The starting design is a 74-residue minibinder set against a bacterial DUF2750 domain-containing protein. All structures and binding effects described here are computed, and would need experiments to confirm them.

Target: MDKGFESSPEFKAMIKKSARDRYIYSVKRIADWEEAWSLKLNDGFVTTSDKEGNLSMPIWPFKEYAMKCIGDEWEDCKTQKIHLNTLLEEILTNLSEEGTYVVVFKVPEDPEFARVSADDFKNNLLYECS

Starting design: SLQDKIEEILERFGFELISSNDKHLKFQGKKNKKQKIVVEVENLDITLPAGGVSRKILKEIVKELMKLQKEAKQ

In silico complex, binder last:
């Protein structure tokens, strides 16, 4: 675990940014580092619902951001790295077929977050990689 | 009560309540104890994080919870 990143100016600034800024940052960092992070409970990725009944899978650009979301409701969860190829070719494809959204860079107790279709997220990542 | 109705719905899908507090009802699969569903209730708005449960089943559970939520607002 890199304690230095959680104390970095980048980490502290980004958790206070708008949902839009956190989304743009996340797409760039995931494309750059060729990896993303989510949470697992036992053998399955965490899935959430909203008031309209839509399902979402949460994604973060770095492990430390996902770790901050481990709490009461997600206390038994563990962070899980997802390689970019697996994200693009397997996970986002499956989410798109199910009609499940992606929630990108959620921060604790902030009700504002980016929710996007799996297809839109995939296209944004592919564009950034081009 | 709202909690009793939520428990009744989750039990129909094979889940049992294992803990609760002011904000969360935590459920576990009766046949597969690796399956977890947490139901968050805030001002009659019901959402759930879940792990180890198929999204098809989750959509069905969410549909029932939305019906309950609409009834509670009446």
């Amino acid at each position: 675990m890199d304690k230095g990143f959680e104390s970095s100016p980048e980490f502290k600034a980004m958790i206070k940014k708008s949902a839009r800024d956190r989304y743009i940052y996340s797409v760039k960092r995931i494309a750059d580092w060729e990896e993303a992070w989510s949470l697992k409970l036992n053998d399955g990725f965490v899935t959430t619902s909203d008031k309209e009944g839509n399902l979402s899978m949460p994604i973060w650009p770095f492990k430390e951001y996902a770790m901050k979301c481990i709490g009461d409701e997600w206390e038994d969860c563990k962070t899980q790295k997802i390689h970019l190829n697996t994200l693009l070719e397997e996970i986002l494809t499956n989410l798109s077929e199910e009609g499940t959204y992606v929630v990108v860079f959620k921060v604790p107790e902030d009700p504002e977050f980016a929710r996007v279709s799996a297809d839109d997220f995939k296209n944004n990542l592919l564009y950034e990689c081009s | 009560s709202l909690q009793d109705k939520i428990e009744e719905i989750l039990e129909r899908f094979g889940f049992e309540l294992i803990s609760s507090n002011d904000k969360h009802l935590k459920f576990q699969g009766k046949k597969n104890k690796k399956q977890k569903i947490v139901v968050e209730v805030e001002n009659l708005d019901i959402t759930l994080p879940a792990g180890g449960v198929s999204r098809k089943i989750l959509k069905e559970i969410v549909k029932e919870l939305m019906k309950l939520q609409k009834e509670a607002k009446q």

The binder pairs backbone to backbone with a target strand, Leu48 bonding to the target's Ser49 and Ala50 to its Thr47. The binder's second helix lies alongside, touching the target's Thr47, Leu55 and Glu98. Elsewhere, binder Lys26, Lys34 and Asp45 form salt bridges with target Glu75, Asp43 and Lys51, respectively.

## Lys34 to Ser

The Lys34 to Ser mutant is predicted to bind much more avidly than the starting design. This binder loop residue gives up its salt bridge to the target's Asp43 but keeps its backbone hydrogen bond and packing with Asn42. Farther off, the second helix adjusts, and its Gln69 gains a hydrogen bond to the backbone of target Lys51. Perhaps a small polar side chain lets the binder settle better. This variant becomes the working design.

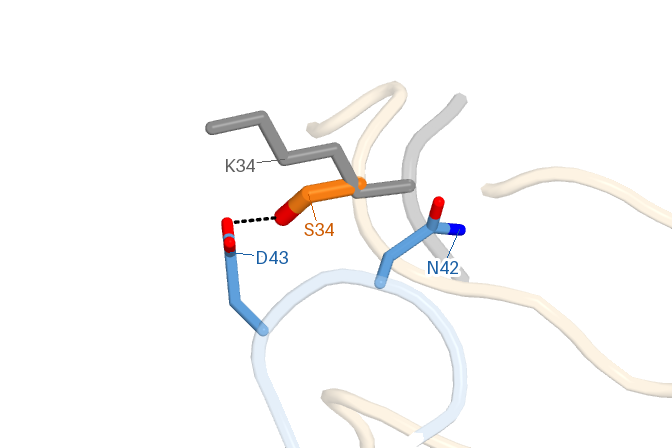
Lys34 to Ser beside Asn42 and Asp43, with the old side chain gray, the new one orange and target residues blue. These views use one predicted model apiece and draw its polar contacts as dashes; the discussion ignores those that don't recur across predictions.

## Ala50 to Leu

Swapping Ala50 to Leu yields a looser binder in the prediction. Leucine packs on the target's Thr47 and Leu95, but its backbone bonds to Phe45 instead of Thr47. The pose shifts, and binder Ile46 replaces Leu48 opposite target Ser49. The added bulk seems to push the strands out of register.

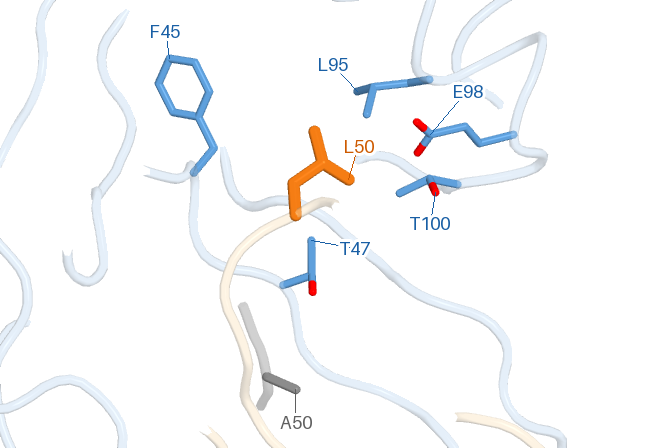
Ala50 to Leu near target Phe45, Thr47 and Leu95, with the old binder superposed on the new pose.

## Leu48 to Pro

Carrying Leu48 to Pro, the binder is expected to attach far less firmly, and no reliable pose emerges. Leucine's backbone was hydrogen-bonded to the target's Ser49. Proline lacks an amide hydrogen and fits strands poorly, which probably disrupts that pairing.

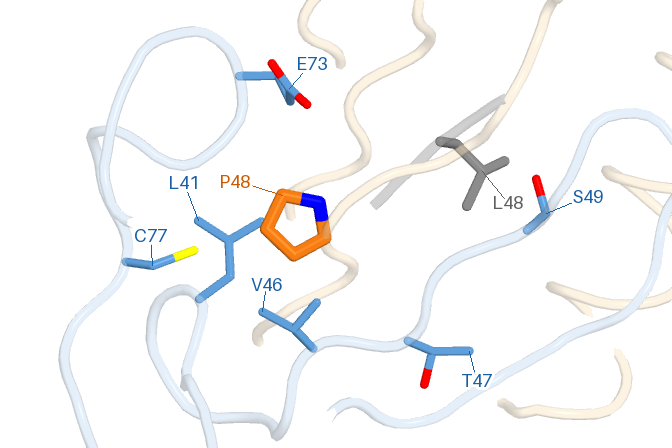
Leu48 to Pro, superposed on the earlier pose, near target Val46, Thr47 and Ser49.

## Lys59 to Gly

Lys59 to Gly produces a large predicted loss in binding. From the second helix, lysine packed on the target's Leu55 and hydrogen-bonded to the backbone of Glu98. Glycine only grazes Leu55, and may also loosen the helix.

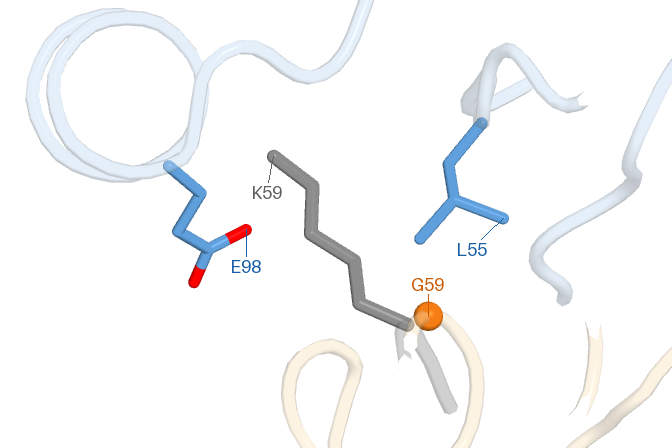
Lys59 to Gly opposite target Leu55 and Glu98.

## Gln69 to Asp

The Gln69 to Asp mutant should bind much less avidly, by computation. Glutamine, late in the second helix, hydrogen-bonded to the backbone of target Lys51, whereas aspartate holds no lasting contact. It is shorter and cannot donate a hydrogen bond, either of which could matter.

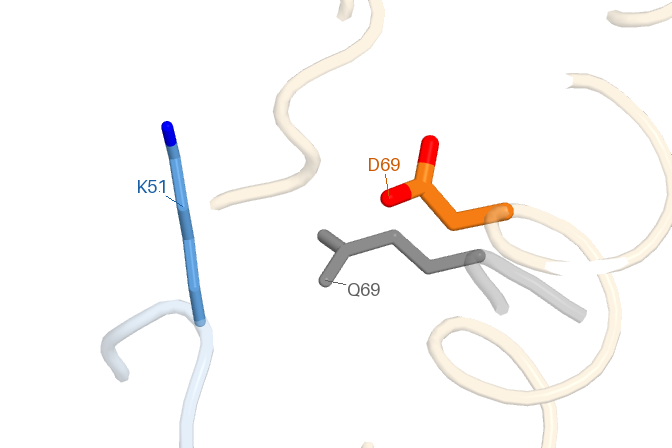
Gln69 to Asp near target Lys51.

## Leu48 to Lys

Leu48 to Lys yields a far looser binder in the model, with no dependable pose. Unlike proline, lysine could still make leucine's backbone bonds to target Ser49, so this strand position probably also needs a nonpolar side chain.

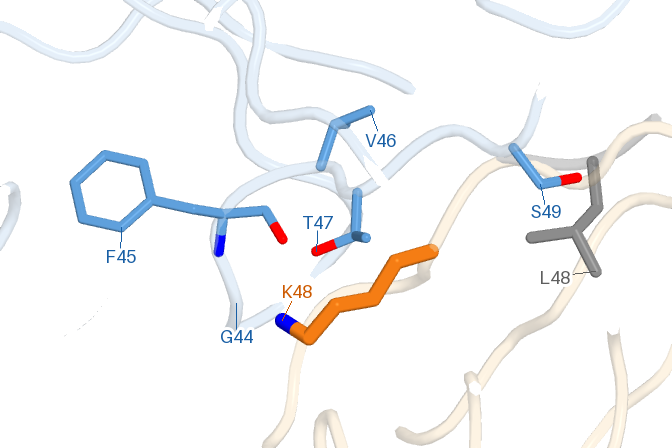
Leu48 to Lys, superposed on the earlier pose, near target Val46, Thr47 and Ser49.

## Gln69 to Arg

With Gln69 to Arg, the binder is predicted to attach much less firmly. Arginine keeps the hydrogen bond to target Lys51 and adds packing there, but the pose shifts, and binder Ile46 again takes Ser49 from Leu48. Taken with aspartate, this suggests that glutamine's length and neutrality suit the spot.

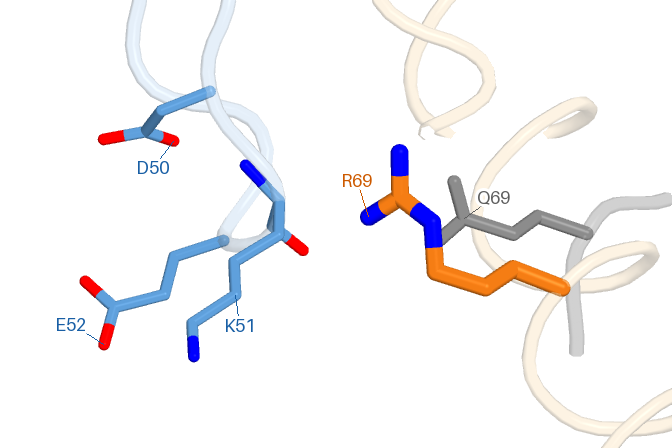
Gln69 to Arg beside target Asp50, Lys51 and Glu52.

## Thr47 to Asn

Introduced into the working design, Thr47 to Asn produces a steep drop in computed binding. The binder's threonine packed on target Ser49 and Asp50; asparagine merely brushes Thr48 and Glu73. Neighboring Leu48 also loses its bonds to target Ser49. Threonine's branched, strand-favoring shape probably helps hold this edge in place.

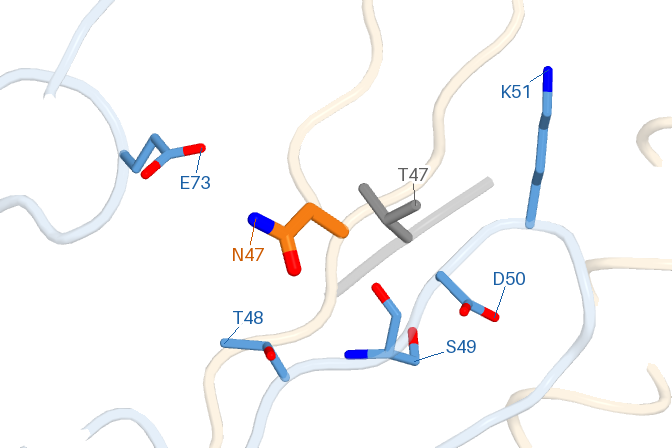
Binder Thr47 to Asn among target Thr48, Ser49, Asp50 and Glu73.

## Leu58 to Glu

The Leu58 to Glu mutant is expected to bind far less avidly, and has no convincing pose. Leucine packed from the second helix onto the target's Thr47, where a carboxylate would probably be partly buried without a partner.

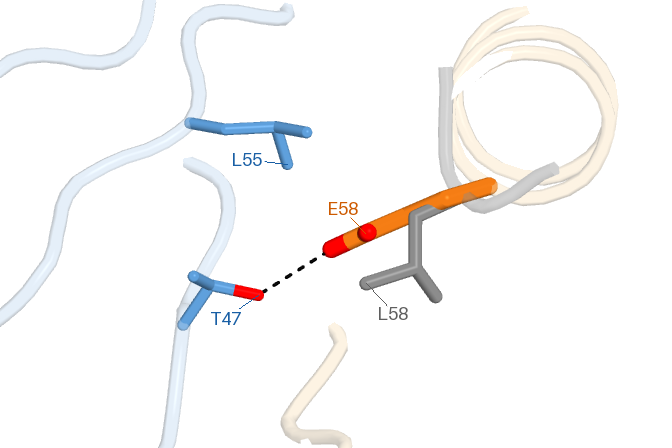
Leu58 to Glu facing target Thr47 and Leu55.

## Ile46 to Ala

Ile46 to Ala yields a looser binder, as modelled. Both side chains make only glancing contact around target Ser49 and Asp50, yet binder Leu48 loses its pairing with Ser49, while binder Asp45 gains a backbone bond to target Lys51. Isoleucine may serve mainly to brace its own strand.

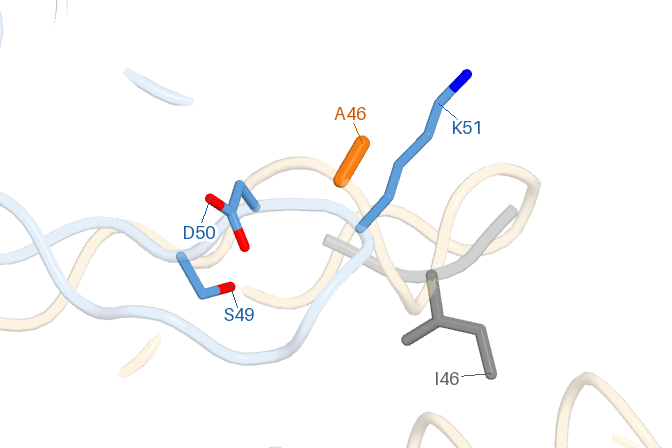
Ile46 to Ala near target Ser49, Asp50 and Lys51, with the old binder superposed on the new pose.

## Val38 to Leu

Carrying Val38 to Leu, the binder is predicted to hold on much less firmly. On the third strand, valine packed against target Glu73, while leucine meets Trp74 instead. Binder Pro49 loses Glu73 too, and Gln69 its hydrogen bond, so the longer side chain may unseat the binder slightly.

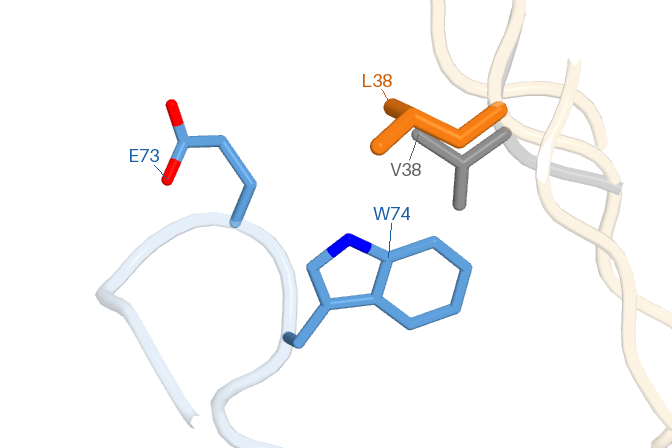
Val38 to Leu against target Glu73 and Trp74.

## Lys26 to His

Lys26 to His produces a large loss in modelled binding. Lysine reached from the second strand to form a salt bridge with target Glu75. Histidine, shorter and mostly uncharged, finds no stable partner, suggesting that this acidic loop calls for a long, positive side chain.

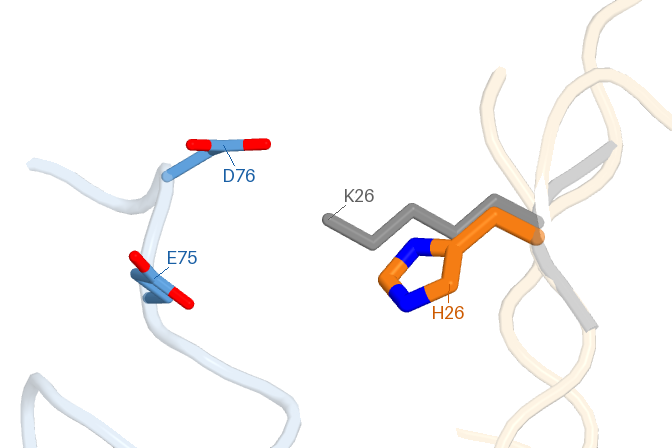
Lys26 to His near target Glu75 and Asp76.

## Leu48 to Ile

The Leu48 to Ile mutant is predicted to bind much more avidly. The backbone bonds to target Ser49 persist, and binder Lys59 gains packing on target Glu98, changes too modest to explain the effect. Isoleucine stays nonpolar and favors strands, so it may steady the pairing in a way proline and lysine cannot. The swap joins Ser34 in the working design.

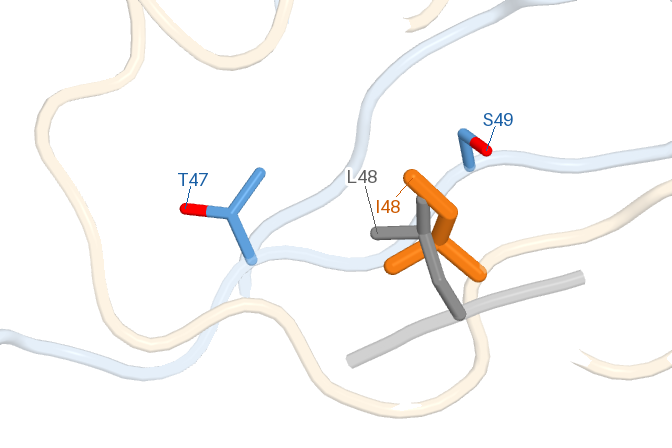
Leu48 to Ile beside target Thr47 and Ser49.

## Ala50 to Leu, alongside Ile48

Applied to this updated binder, Ala50 to Leu yields a far looser predicted binder, with no trustworthy pose. Alanine here lies lightly against target residues including Leu41, Val46 and Trp74. As before, there appears to be too little room for leucine.

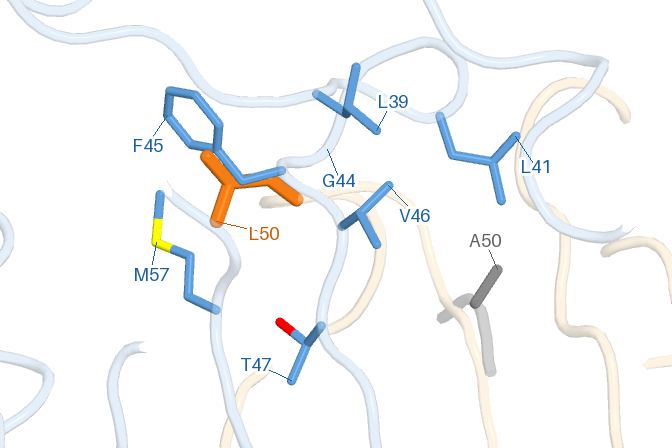
Ala50 to Leu, superposed on the earlier pose, near target Leu41, Val46 and Thr47.

## Lys36 to Ile

With Lys36 to Ile, the binder is expected to attach less firmly. Either residue packs from the third strand on target Leu41, so the cause seems indirect. Binder Pro49 loses its hydrogen bond to target Trp74, Ala50 replaces Gly51 in bonding to target Thr47, and binder Glu40 comes close to the like-charged Glu73.

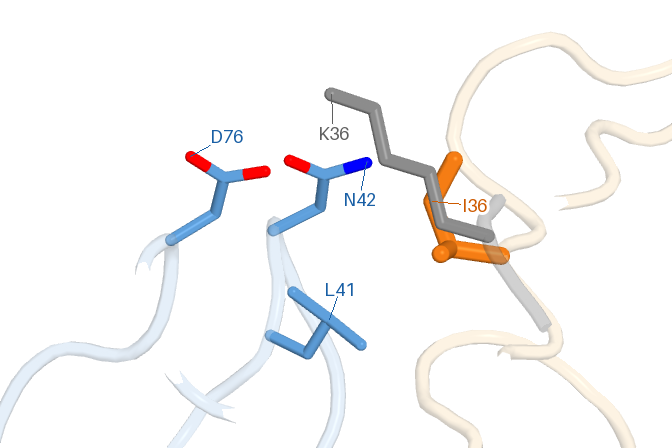
Lys36 to Ile near target Leu41, Asn42 and Asp76.

## Leu58 to Gly

Leu58 to Gly produces a large computed loss in binding, leaving no credible pose. In the working design, leucine covers the target's Thr47 and Leu55. Glycine removes that side chain and glutamate made it charged, so both results point to a need for nonpolar bulk.

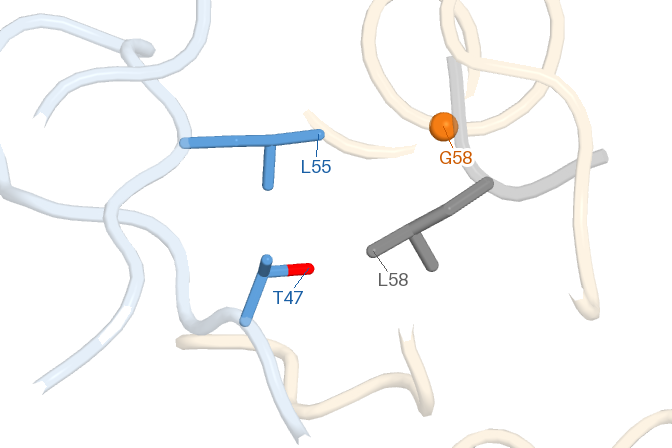
Leu58 to Gly facing target Thr47 and Leu55.

## Asp45 to Trp

The Asp45 to Trp mutant should bind much less avidly, according to the prediction. Tryptophan still packs on target Lys51, but the binder's Thr47 loses its packing on Asp50 and Lys51, and Ser34 its hydrogen bond to target Asp43. A large neutral ring probably suits this lysine less well than a small acid does.

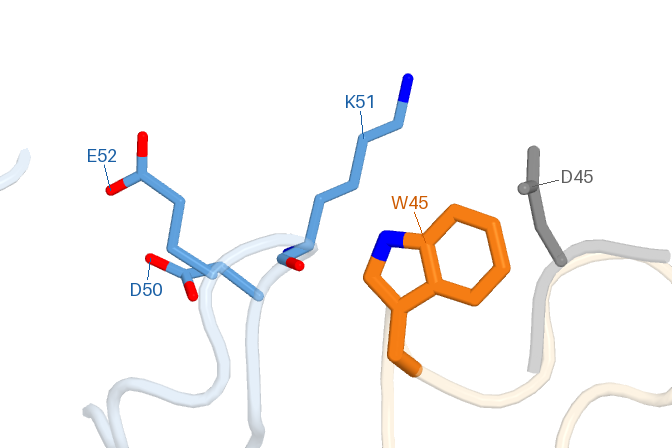
Asp45 to Trp near target Asp50, Lys51 and Glu52, with the old binder superposed on the new pose.

## What the target asks for

The best design overall carries Lys34 to Ser and Leu48 to Ile. It has a confidently modelled interface and is predicted to bind far better than the start.

Final design: SLQDKIEEILERFGFELISSNDKHLKFQGKKNKSQKIVVEVENLDITIPAGGVSRKILKEIVKELMKLQKEAKQ

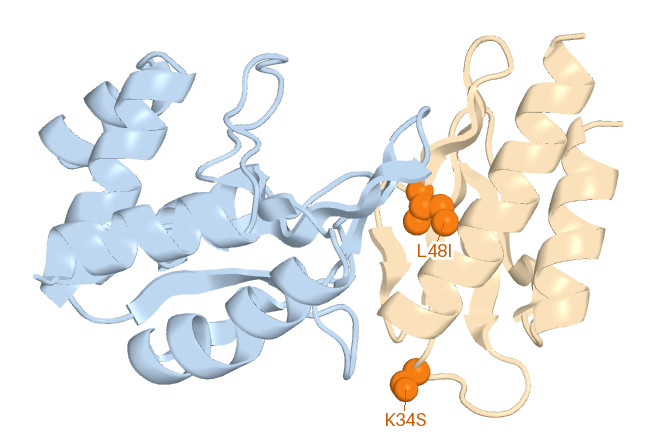
The final complex, with the target pale blue, the binder pale orange and the changed side chains as orange spheres.

The predictions favor a binder whose backbone pairs with the target's Thr47 and Ser49, here through Gly51 and Ile48. That edge does best with branched residues at binder positions 46 to 48 (isoleucine, threonine, isoleucine), aspartate at 45 and a small alanine at 50. On the helix, they favor nonpolar Leu58 over the target's Thr47 and Leu55, Lys59 reaching to Glu98, and neutral Gln69 bonding to the backbone of Lys51.

Around the rim, the preferred binder residues are Lys26 facing the target's Glu75 and Asp76, Ser34 beside Asn42, Lys36 against Leu41, and a compact valine at 38. The predictions argue against proline or lysine at 48, glutamate at 58, glycine at 58 or 59, and extra bulk at 38, 45, 50 or 69, especially where a new contact costs the strand pairing.